Minibinder design against N-glycosidase YbiA

The target is N-glycosidase YbiA from Burkholderiaceae.

Target sequence: MHRIGNFTAFFGADDAFSNWHRCRFEYRGQQFTSVEQFMMFAKAKLFDDEASATAVLSTNDPRDQKALGRKVTGFDATLWEARRESIVFVGCREKFGQNPGLRSVLLASAPTVLVEASPWDRIWGVGLRERDPLIADPSKWRGLNLLGTTLMRVRDALA

Starting binder sequence: SLDQQYKFNLDVLADYAISDFKKSGDKEKFLKEARETLKEYAEASPEVLAEFWRQIQRALRAQ

Predicted starting complex, target first:
Amino acid sequence: MHRIGNFTAFFGADDAFSNWHRCRFEYRGQQFTSVEQFMMFAKAKLFDDEASATAVLSTNDPRDQKALGRKVTGFDATLWEARRESIVFVGCREKFGQNPGLRSVLLASAPTVLVEASPWDRIWGVGLRERDPLIADPSKWRGLNLLGTTLMRVRDALA
Amino acid sequence: SLDQQYKFNLDVLADYAISDFKKSGDKEKFLKEARETLKEYAEASPEVLAEFWRQIQRALRAQ
Repeated sequence: MHRIGNFTAFFGADDAFSNWHRCRFEYRGQQFTSVEQFMMFAKAKLFDDEASATAVLSTNDPRDQKALGRKVTGFDATLWEARRESIVFVGCREKFGQNPGLRSVLLASAPTVLVEASPWDRIWGVGLRERDPLIADPSKWRGLNLLGTTLMRVRDALA
Repeated sequence: SLDQQYKFNLDVLADYAISDFKKSGDKEKFLKEARETLKEYAEASPEVLAEFWRQIQRALRAQ
């Protein structure tokens, strides 16, 4: 991660804030190894795709989990867009809430604005690289930064 | 099962809505969204729907 003014930019699976970061957390009796796994499992559940839900749990590789999520049957973009933030919020809350080391990193990031500096992801990230000085200018962001927003909500809930 | 699927979806929505309510204190929005959720999942079993609503009521009493 990289600090620029009142912003903390992060990118990549080795970063604690990434949905691809490998960890362990439990939600309602089911174990997960990343927020990506939780998100793709929840997506499959949302669209009544039991086979995809089972397949997502059978791999710990976020790349495979994302690929399985792209194949979920019955997908409706309107419903997904209405639910994806609540899903990622719950996944992140359990990840950071159940892992004291990760929780400490998240709380210590306050009061900075968290920014997913993905040059490719304009939904969860900002469409800018981690060290791009434009990260400190939200009017220049090329993405929604839904992950950064969600992580700040989780940070507040766990404070 | 389909009932386990509905339970998972409802648990996620409850956890999210309760977190939002604890931050905002906006009881009207909280209850409106909870009632909309019940309508969306009206085909879930009475047991699953009752557990969802129990979580909503518990959060109201705690606030």

Every structure and binding outcome here comes from prediction, and none has been measured.

Round 1. Lys23→Met changes a residue in the binder's first helix that forms a salt bridge with the target's Asp156. The change seems to enhance predicted affinity. Methionine gives up the bridge and lies against both Asp156 and Ala157 of the target. An exposed ion pair often earns little in water, so covering this patch of helix with a nonpolar side chain may be worth more. The Met23 design becomes the parent, the design on which further changes are made.

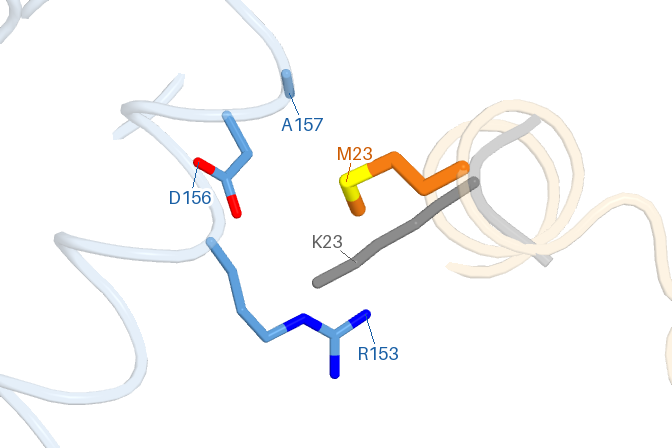
Lys23→Met beside the target's Arg153, Asp156 and Ala157, with the old side chain in gray, the new one in orange and target residues in blue. Here and below, any dashes link polar atoms that lie close in one sampled model; a bond that most other predictions lack is treated as absent in the text.

Round 2. Leu2→Ile alters the start of the first helix, where leucine only grazes the target's Asp48. The binder with this change should bind about as avidly as the parent. Isoleucine makes the same glancing contact, probably too marginal for branching to matter. The binder's Gln5 picks up a hydrogen bond to the backbone of the target's Lys45, with no evident benefit. Leu2 stays.

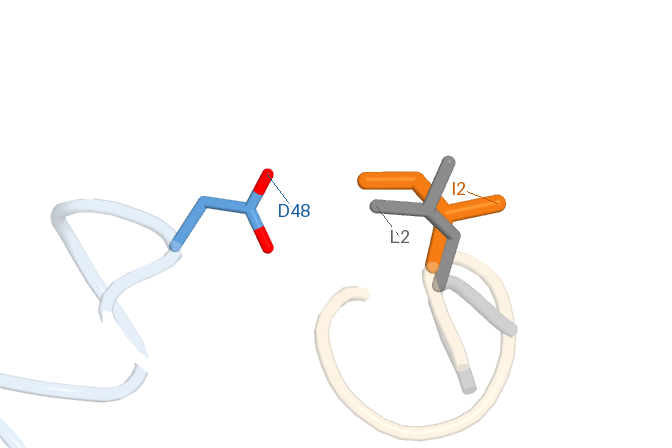
Leu2→Ile beside the target's Asp48.

Round 3. Phe8→Tyr adds a hydroxyl to a first-helix ring nestled among the target's Tyr27, Phe38, Phe41, Ala42 and Lys45. After the change, the modelled binder holds on far more loosely than the parent does. Tyrosine merely brushes Tyr27, Arg28 and Phe41, and the binder's Glu40 loses its salt bridge to the target's Arg83. The largely nonpolar pocket probably has neither room nor a partner for the hydroxyl. The parent keeps Phe8.

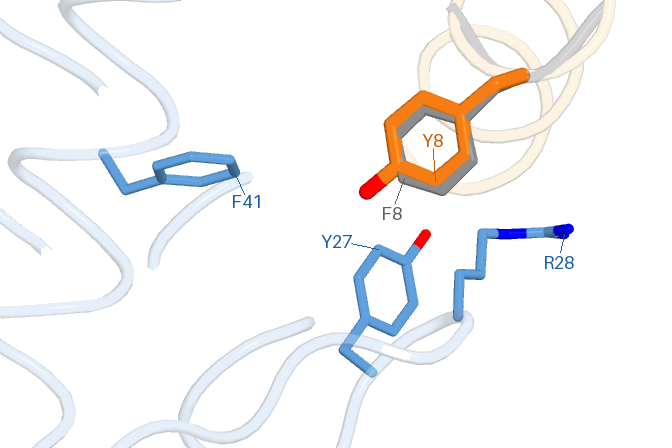
Phe8→Tyr with the target's Tyr27, Arg28 and Phe41, the old binder superimposed on the new pose.

Round 4. Glu40→Gln removes the charge from a residue in the binder's second helix that pairs with the target's Arg83. With this change, the binder is predicted to hold the target about as firmly as before. The amide still reaches Arg83, now through a hydrogen bond, which suggests that the charge itself adds little. The change is not carried forward.

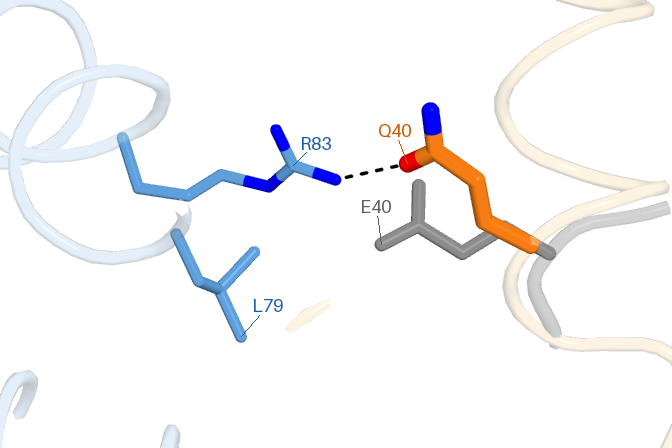
Glu40→Gln near the target's Leu79 and Arg83.

Round 5. Phe8→Met puts a flexible nonpolar chain in place of the ring that sits among the target's Tyr27, Phe38, Phe41, Ala42 and Lys45. When it is applied, modelled contact with the target weakens sharply. Methionine touches the same residues, and the binder's Tyr41 gains a hydrogen bond to the target's Arg83, so the contacts alone do not explain the loss. A flat, rigid ring may fill this aromatic pocket in a way that a thinner chain cannot. Phe8 remains.

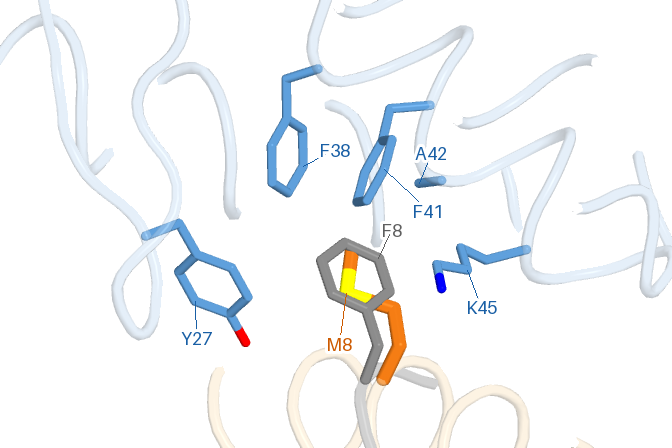
Phe8→Met among the target's Tyr27, Phe38, Phe41, Ala42 and Lys45.

Round 6. Asp15→Lys reverses the charge of a first-helix residue that rests against the target's Tyr27, hydrogen-bonds to it and forms a salt bridge with Arg28. Carrying this change, the predicted complex appears much less stable than the parent. The binder has no reliable placement, so no new contacts can be described. Losing both polar links is a likely cause, perhaps compounded by a positive charge near Arg28. Asp15 is kept.

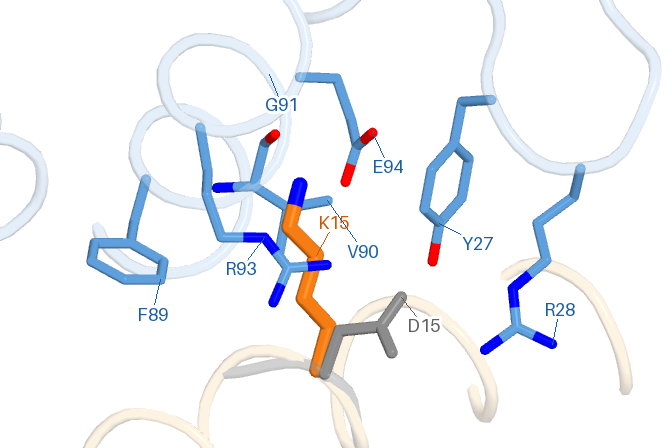
Asp15→Lys superimposed on the parent's pose, with target residues including Tyr27, Arg28, Arg93 and Glu94.

Round 7. Glu40→Thr puts a short, branched residue where the binder's glutamate bridges to the target's Arg83. This seems to leave predicted affinity intact. Threonine makes no lasting contact with the target, while the neighbouring binder residue Tyr41 gains a hydrogen bond to Arg83. Either the bridge is dispensable or the tyrosine makes up for it. The parent is unchanged.

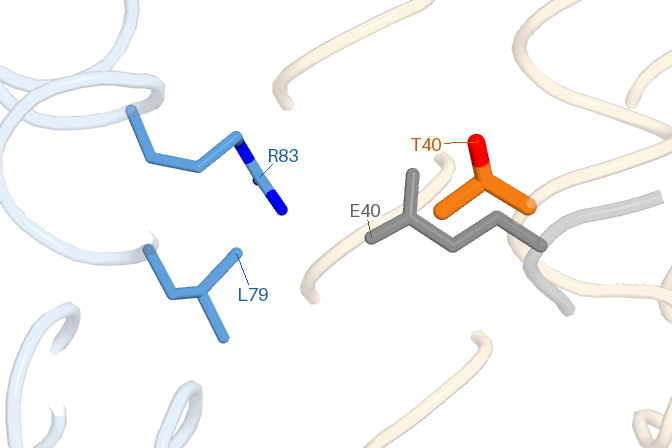
Glu40→Thr near the target's Leu79 and Arg83.

Round 8. Lys7→Gln neutralizes a first-helix residue whose positive charge lies close to that of the target's Arg28. The resulting binder should bind about as avidly as the parent. Glutamine has no persistent target contact, and the binder's Gln5 gains its hydrogen bond to the backbone of the target's Lys45. Any repulsion from the lysine is probably mild, since water screens exposed charges. Lys7 stays.

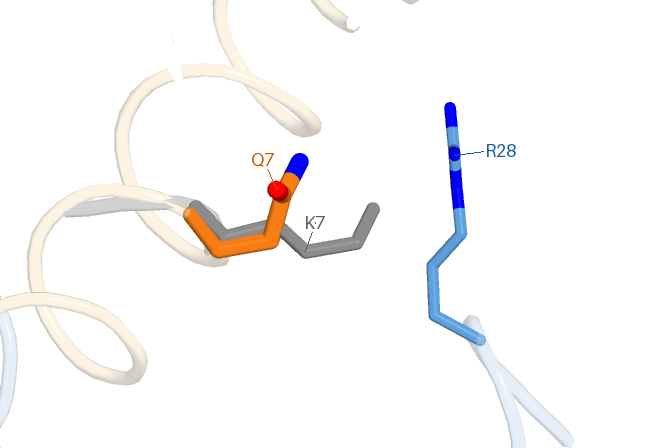
Lys7→Gln near the target's Arg28.

Round 9. Asp15→Tyr substitutes a large aromatic residue for the carboxylate that engages the target's Tyr27 and Arg28. After this change, the binder is predicted to hold on much more loosely than the parent does. Its position on the target becomes uncertain. Tyrosine is neutral, so repulsion is not needed to produce a loss here, and the missing carboxylate is the simpler explanation for both this result and that of lysine. The change is dropped.

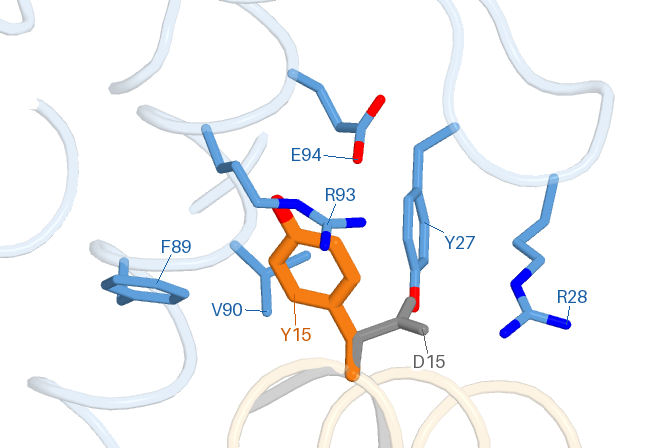
Asp15→Tyr superimposed on the parent's pose, with target residues including Tyr27, Arg28, Phe89 and Val90.

Round 10. Asp15→Ser places a small polar side chain at the binder's link to the target's Tyr27 and Arg28. With it, the modelled binder holds the target far less firmly. Again no dependable pose emerges. Serine is unlikely to crowd the site, so bulk cannot be the common cause. All three substitutions point to a need for aspartate's negative charge and hydrogen-bonding geometry, and the parent retains it.

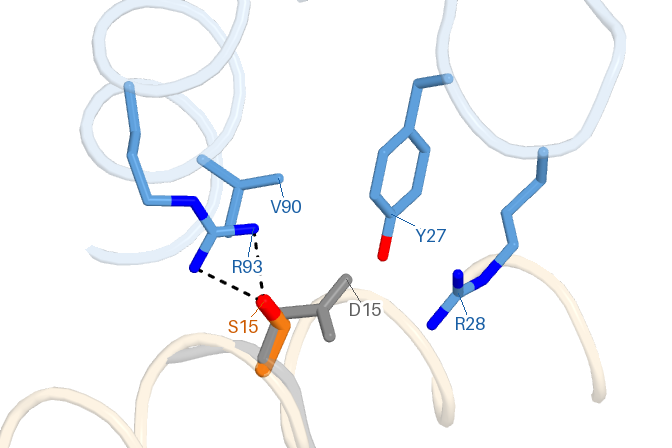
Asp15→Ser with the target's Tyr27, Arg28, Val90 and Arg93.

Round 11. Ser19→Ala removes the hydroxyl from a first-helix residue that lies against the target's Phe89. When it is applied, contact with the target should weaken. Alanine still touches Phe89 and generally suits a helix, so the contacts offer no clear reason. The hydroxyl may improve the local fit or interact with nearby water. Ser19 is retained.

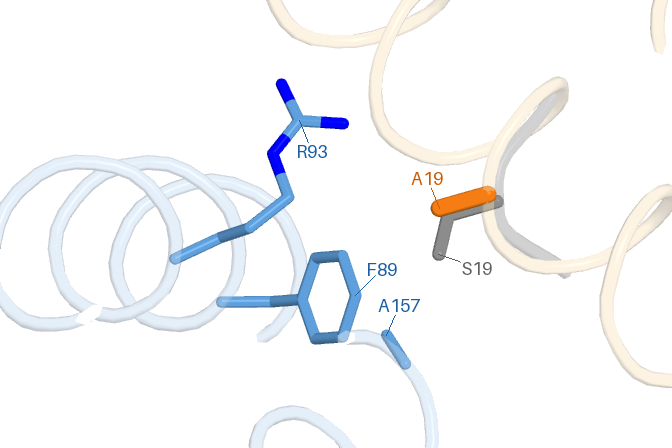
Ser19→Ala with the target's Phe89, Arg93 and Ala157.

Round 12. Leu2→Tyr introduces an aromatic ring where the binder just skims the target's Asp48. Carrying it, the modelled complex appears about as stable as the parent. Tyrosine also makes only a fleeting contact. Hydrogen bonds appear from the binder's Gln5 to the target's Lys45 backbone and from the binder's Tyr41 to the target's Arg83, without a net gain. Position 2 seems too peripheral to distinguish these side chains, and leucine stays.

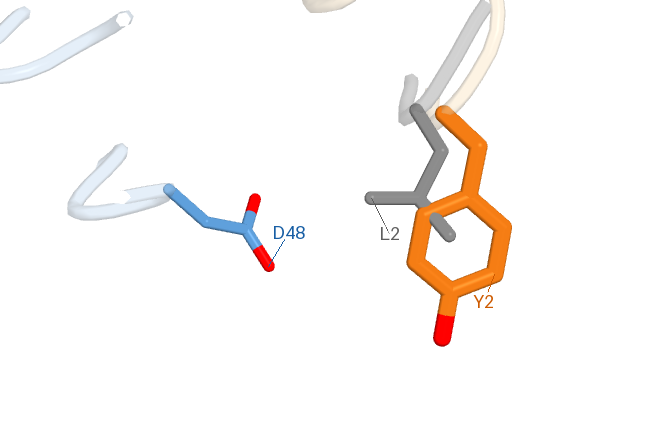
Leu2→Tyr beside the target's Asp48.

Round 13. Asp11→Asn neutralizes a first-helix residue that leans on the target's Arg28, forms a salt bridge with it and makes a backbone hydrogen bond to Tyr27. The change seems to leave computed affinity intact. Asparagine preserves the backbone bond and the packing, and hydrogen-bonds to Arg28 instead. The binder's Lys7 also no longer sits near that arginine. A neutral partner may suffice because the binder's Asp15 is still there to pair with Arg28. The parent keeps Asp11.

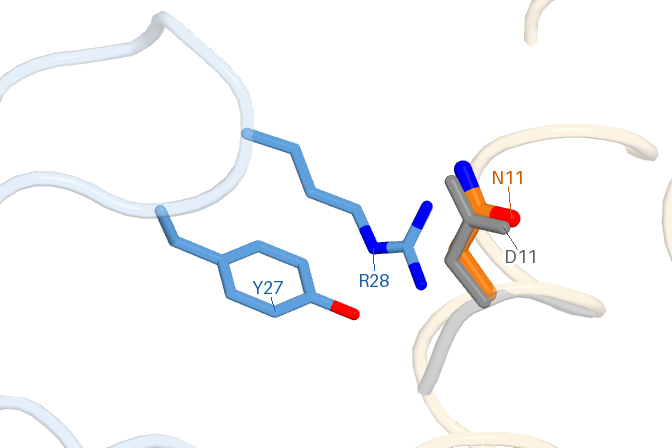
Asp11→Asn with the target's Tyr27 and Arg28.

Round 14. Tyr16→Glu replaces a first-helix ring that covers the target's Ser86, Phe89 and Arg153 and hydrogen-bonds to that arginine. This binder should bind about as avidly as the parent. Glutamate still lies against Ser86 and Phe89, hydrogen-bonds to Ser86 and forms a salt bridge with Arg153. The binder's Val12 also comes into contact with Ser86. These gains plausibly offset the lost ring, but Tyr16 remains in the parent.

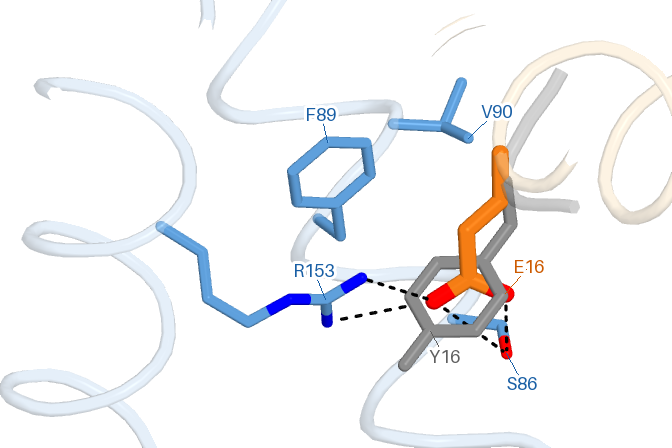
Tyr16→Glu with the target's Ser86, Phe89, Val90 and Arg153.

Round 15. Asn9→Arg puts a long, positive side chain at a first-helix position that touches the target's Leu46. After the change, the binder is expected to hold on more loosely than the parent does. Arginine keeps that contact and adds both a hydrogen bond to the Leu46 backbone and a salt bridge to Asp48, so the contacts do not account for the decline. Immobilizing and partly dehydrating the arginine may cost more than these bonds return. Asn9 stays.

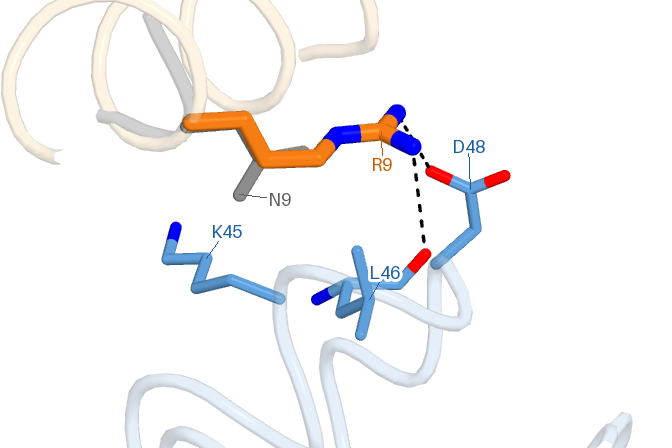
Asn9→Arg with the target's Lys45, Leu46 and Asp48.

Round 16. Phe8→Gln brings a polar amide to the pocket formed by the target's Tyr27, Phe38, Phe41, Ala42 and Lys45. With it, the binder is predicted to hold the target much less firmly. The model cannot settle on a placement for the binder. Together with tyrosine and methionine, this suggests that the pocket needs both the shape and the nonpolar character of phenylalanine, which is kept.

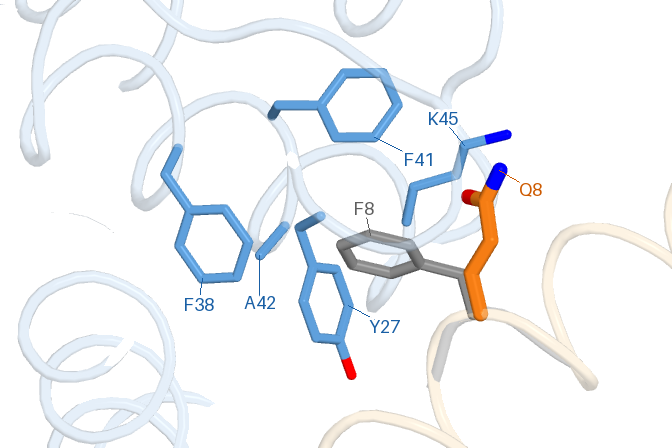
Phe8→Gln superimposed on the parent's pose, with the target's Tyr27, Phe38, Phe41, Ala42 and Lys45.

Round 17. Glu40→Ile makes the binder's salt-bridge partner for the target's Arg83 nonpolar. When it is applied, modelled binding should persist essentially unchanged. Like threonine, isoleucine has no stable contact with the target, and the binder's Tyr41 again hydrogen-bonds to Arg83. Charged, polar and nonpolar residues all fare alike, so position 40 probably contributes little. The change is not adopted.

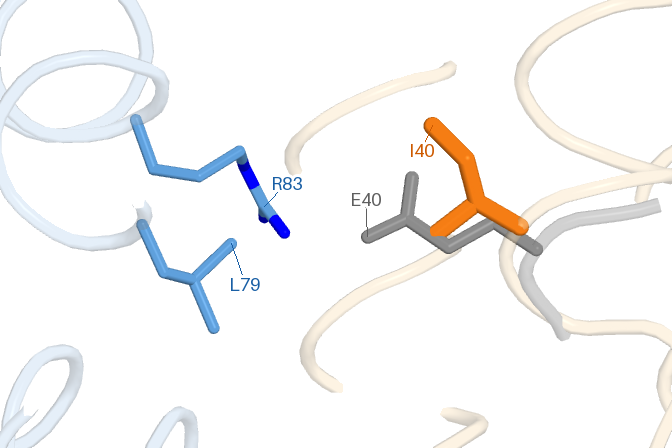
Glu40→Ile near the target's Leu79 and Arg83.

Round 18. Gln5→Asn shortens a first-helix amide that, in the parent, lies against the target's Asp48 and hydrogen-bonds to Asp48 and Glu50. Carrying this change, the predicted complex appears more stable than the parent. Asparagine keeps both bonds, adds one to Lys45 and now rests against that lysine, while the binder's Leu2 settles onto Asp48. The shorter side chain may let this end of the helix sit closer to the target. This design, with Asn5 and Met23, becomes the parent.

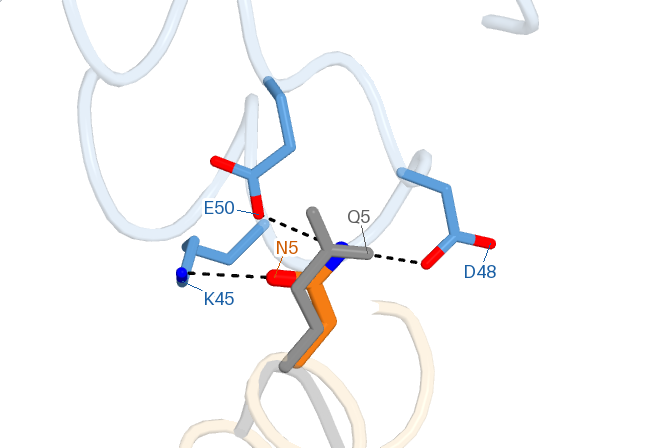
Gln5→Asn with the target's Lys45, Asp48 and Glu50.

Round 19. Lys7→Asp reverses the binder's positive charge near the target's Arg28. The change seems to diminish predicted affinity. Aspartate forms no salt bridge with Arg28, nor any other lasting target contact. Glutamine also lacked contacts and was tolerated, so the interface does not explain the difference. Aspartate's poor helix propensity, or repulsion from the binder's own Asp11 a turn away, may be responsible. Lys7 is kept.

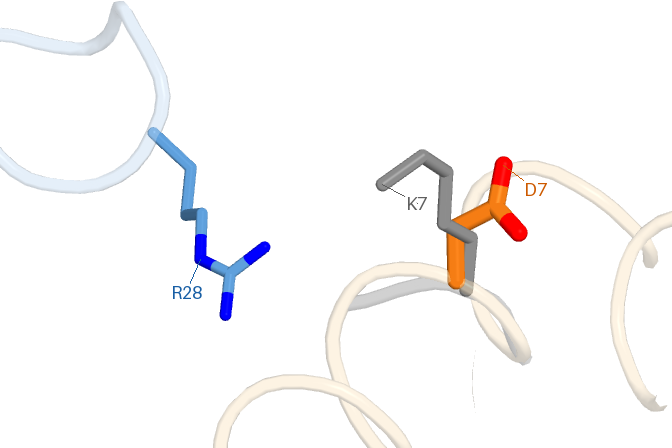
Lys7→Asp near the target's Arg28.

The best design overall is the one from round 18, which carries Lys23→Met and Gln5→Asn. It is predicted to bind better than the starting design, and its interface is modelled with confidence.

Final binder sequence: SLDQNYKFNLDVLADYAISDFKMSGDKEKFLKEARETLKEYAEASPEVLAEFWRQIQRALRAQ

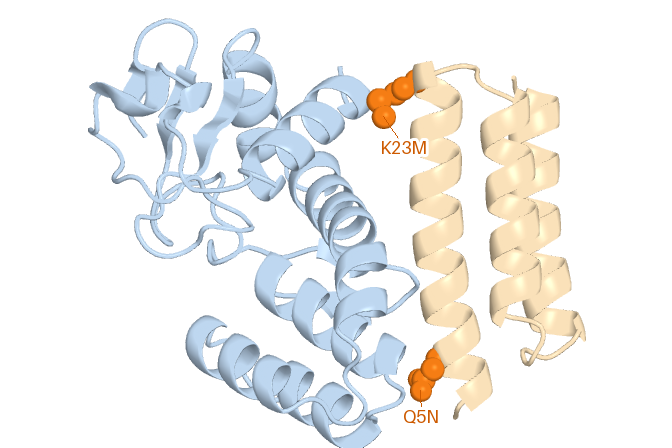
The whole final complex, with the target in pale blue, the binder in pale orange and the side chains that differ from the start as orange spheres.

Against this target, the predictions favor a binder whose first helix carries most of the interface, anchored at positions 8 and 15. They favor phenylalanine at 8, in the pocket lined by the target's Tyr27, Phe38, Phe41, Ala42 and Lys45, and aspartate at 15, facing the target's Tyr27 and Arg28. Every replacement tried at either anchor brings a large predicted loss. The binder's Val12, Leu13 and Asp20 also contact the target, but their importance is untested.

Toward the ends of that helix, the predictions favor a short amide, asparagine, at 5, next to the target's Lys45, Asp48 and Glu50, and nonpolar methionine at 23, against the target's Asp156 and Ala157. Binder position 11 accepts aspartate or asparagine, and position 16 accepts tyrosine or glutamate, each able to bond with a target arginine. Positions 2 and 40 tolerate every residue tried, and position 7 takes lysine or glutamine.

Besides changes at the anchors, the predictions argue against alanine in place of the binder's Ser19, arginine in place of Asn9 and aspartate in place of Lys7. They reward close fit at particular sites, and an added salt bridge or hydrogen bond is not by itself a sign of a better design.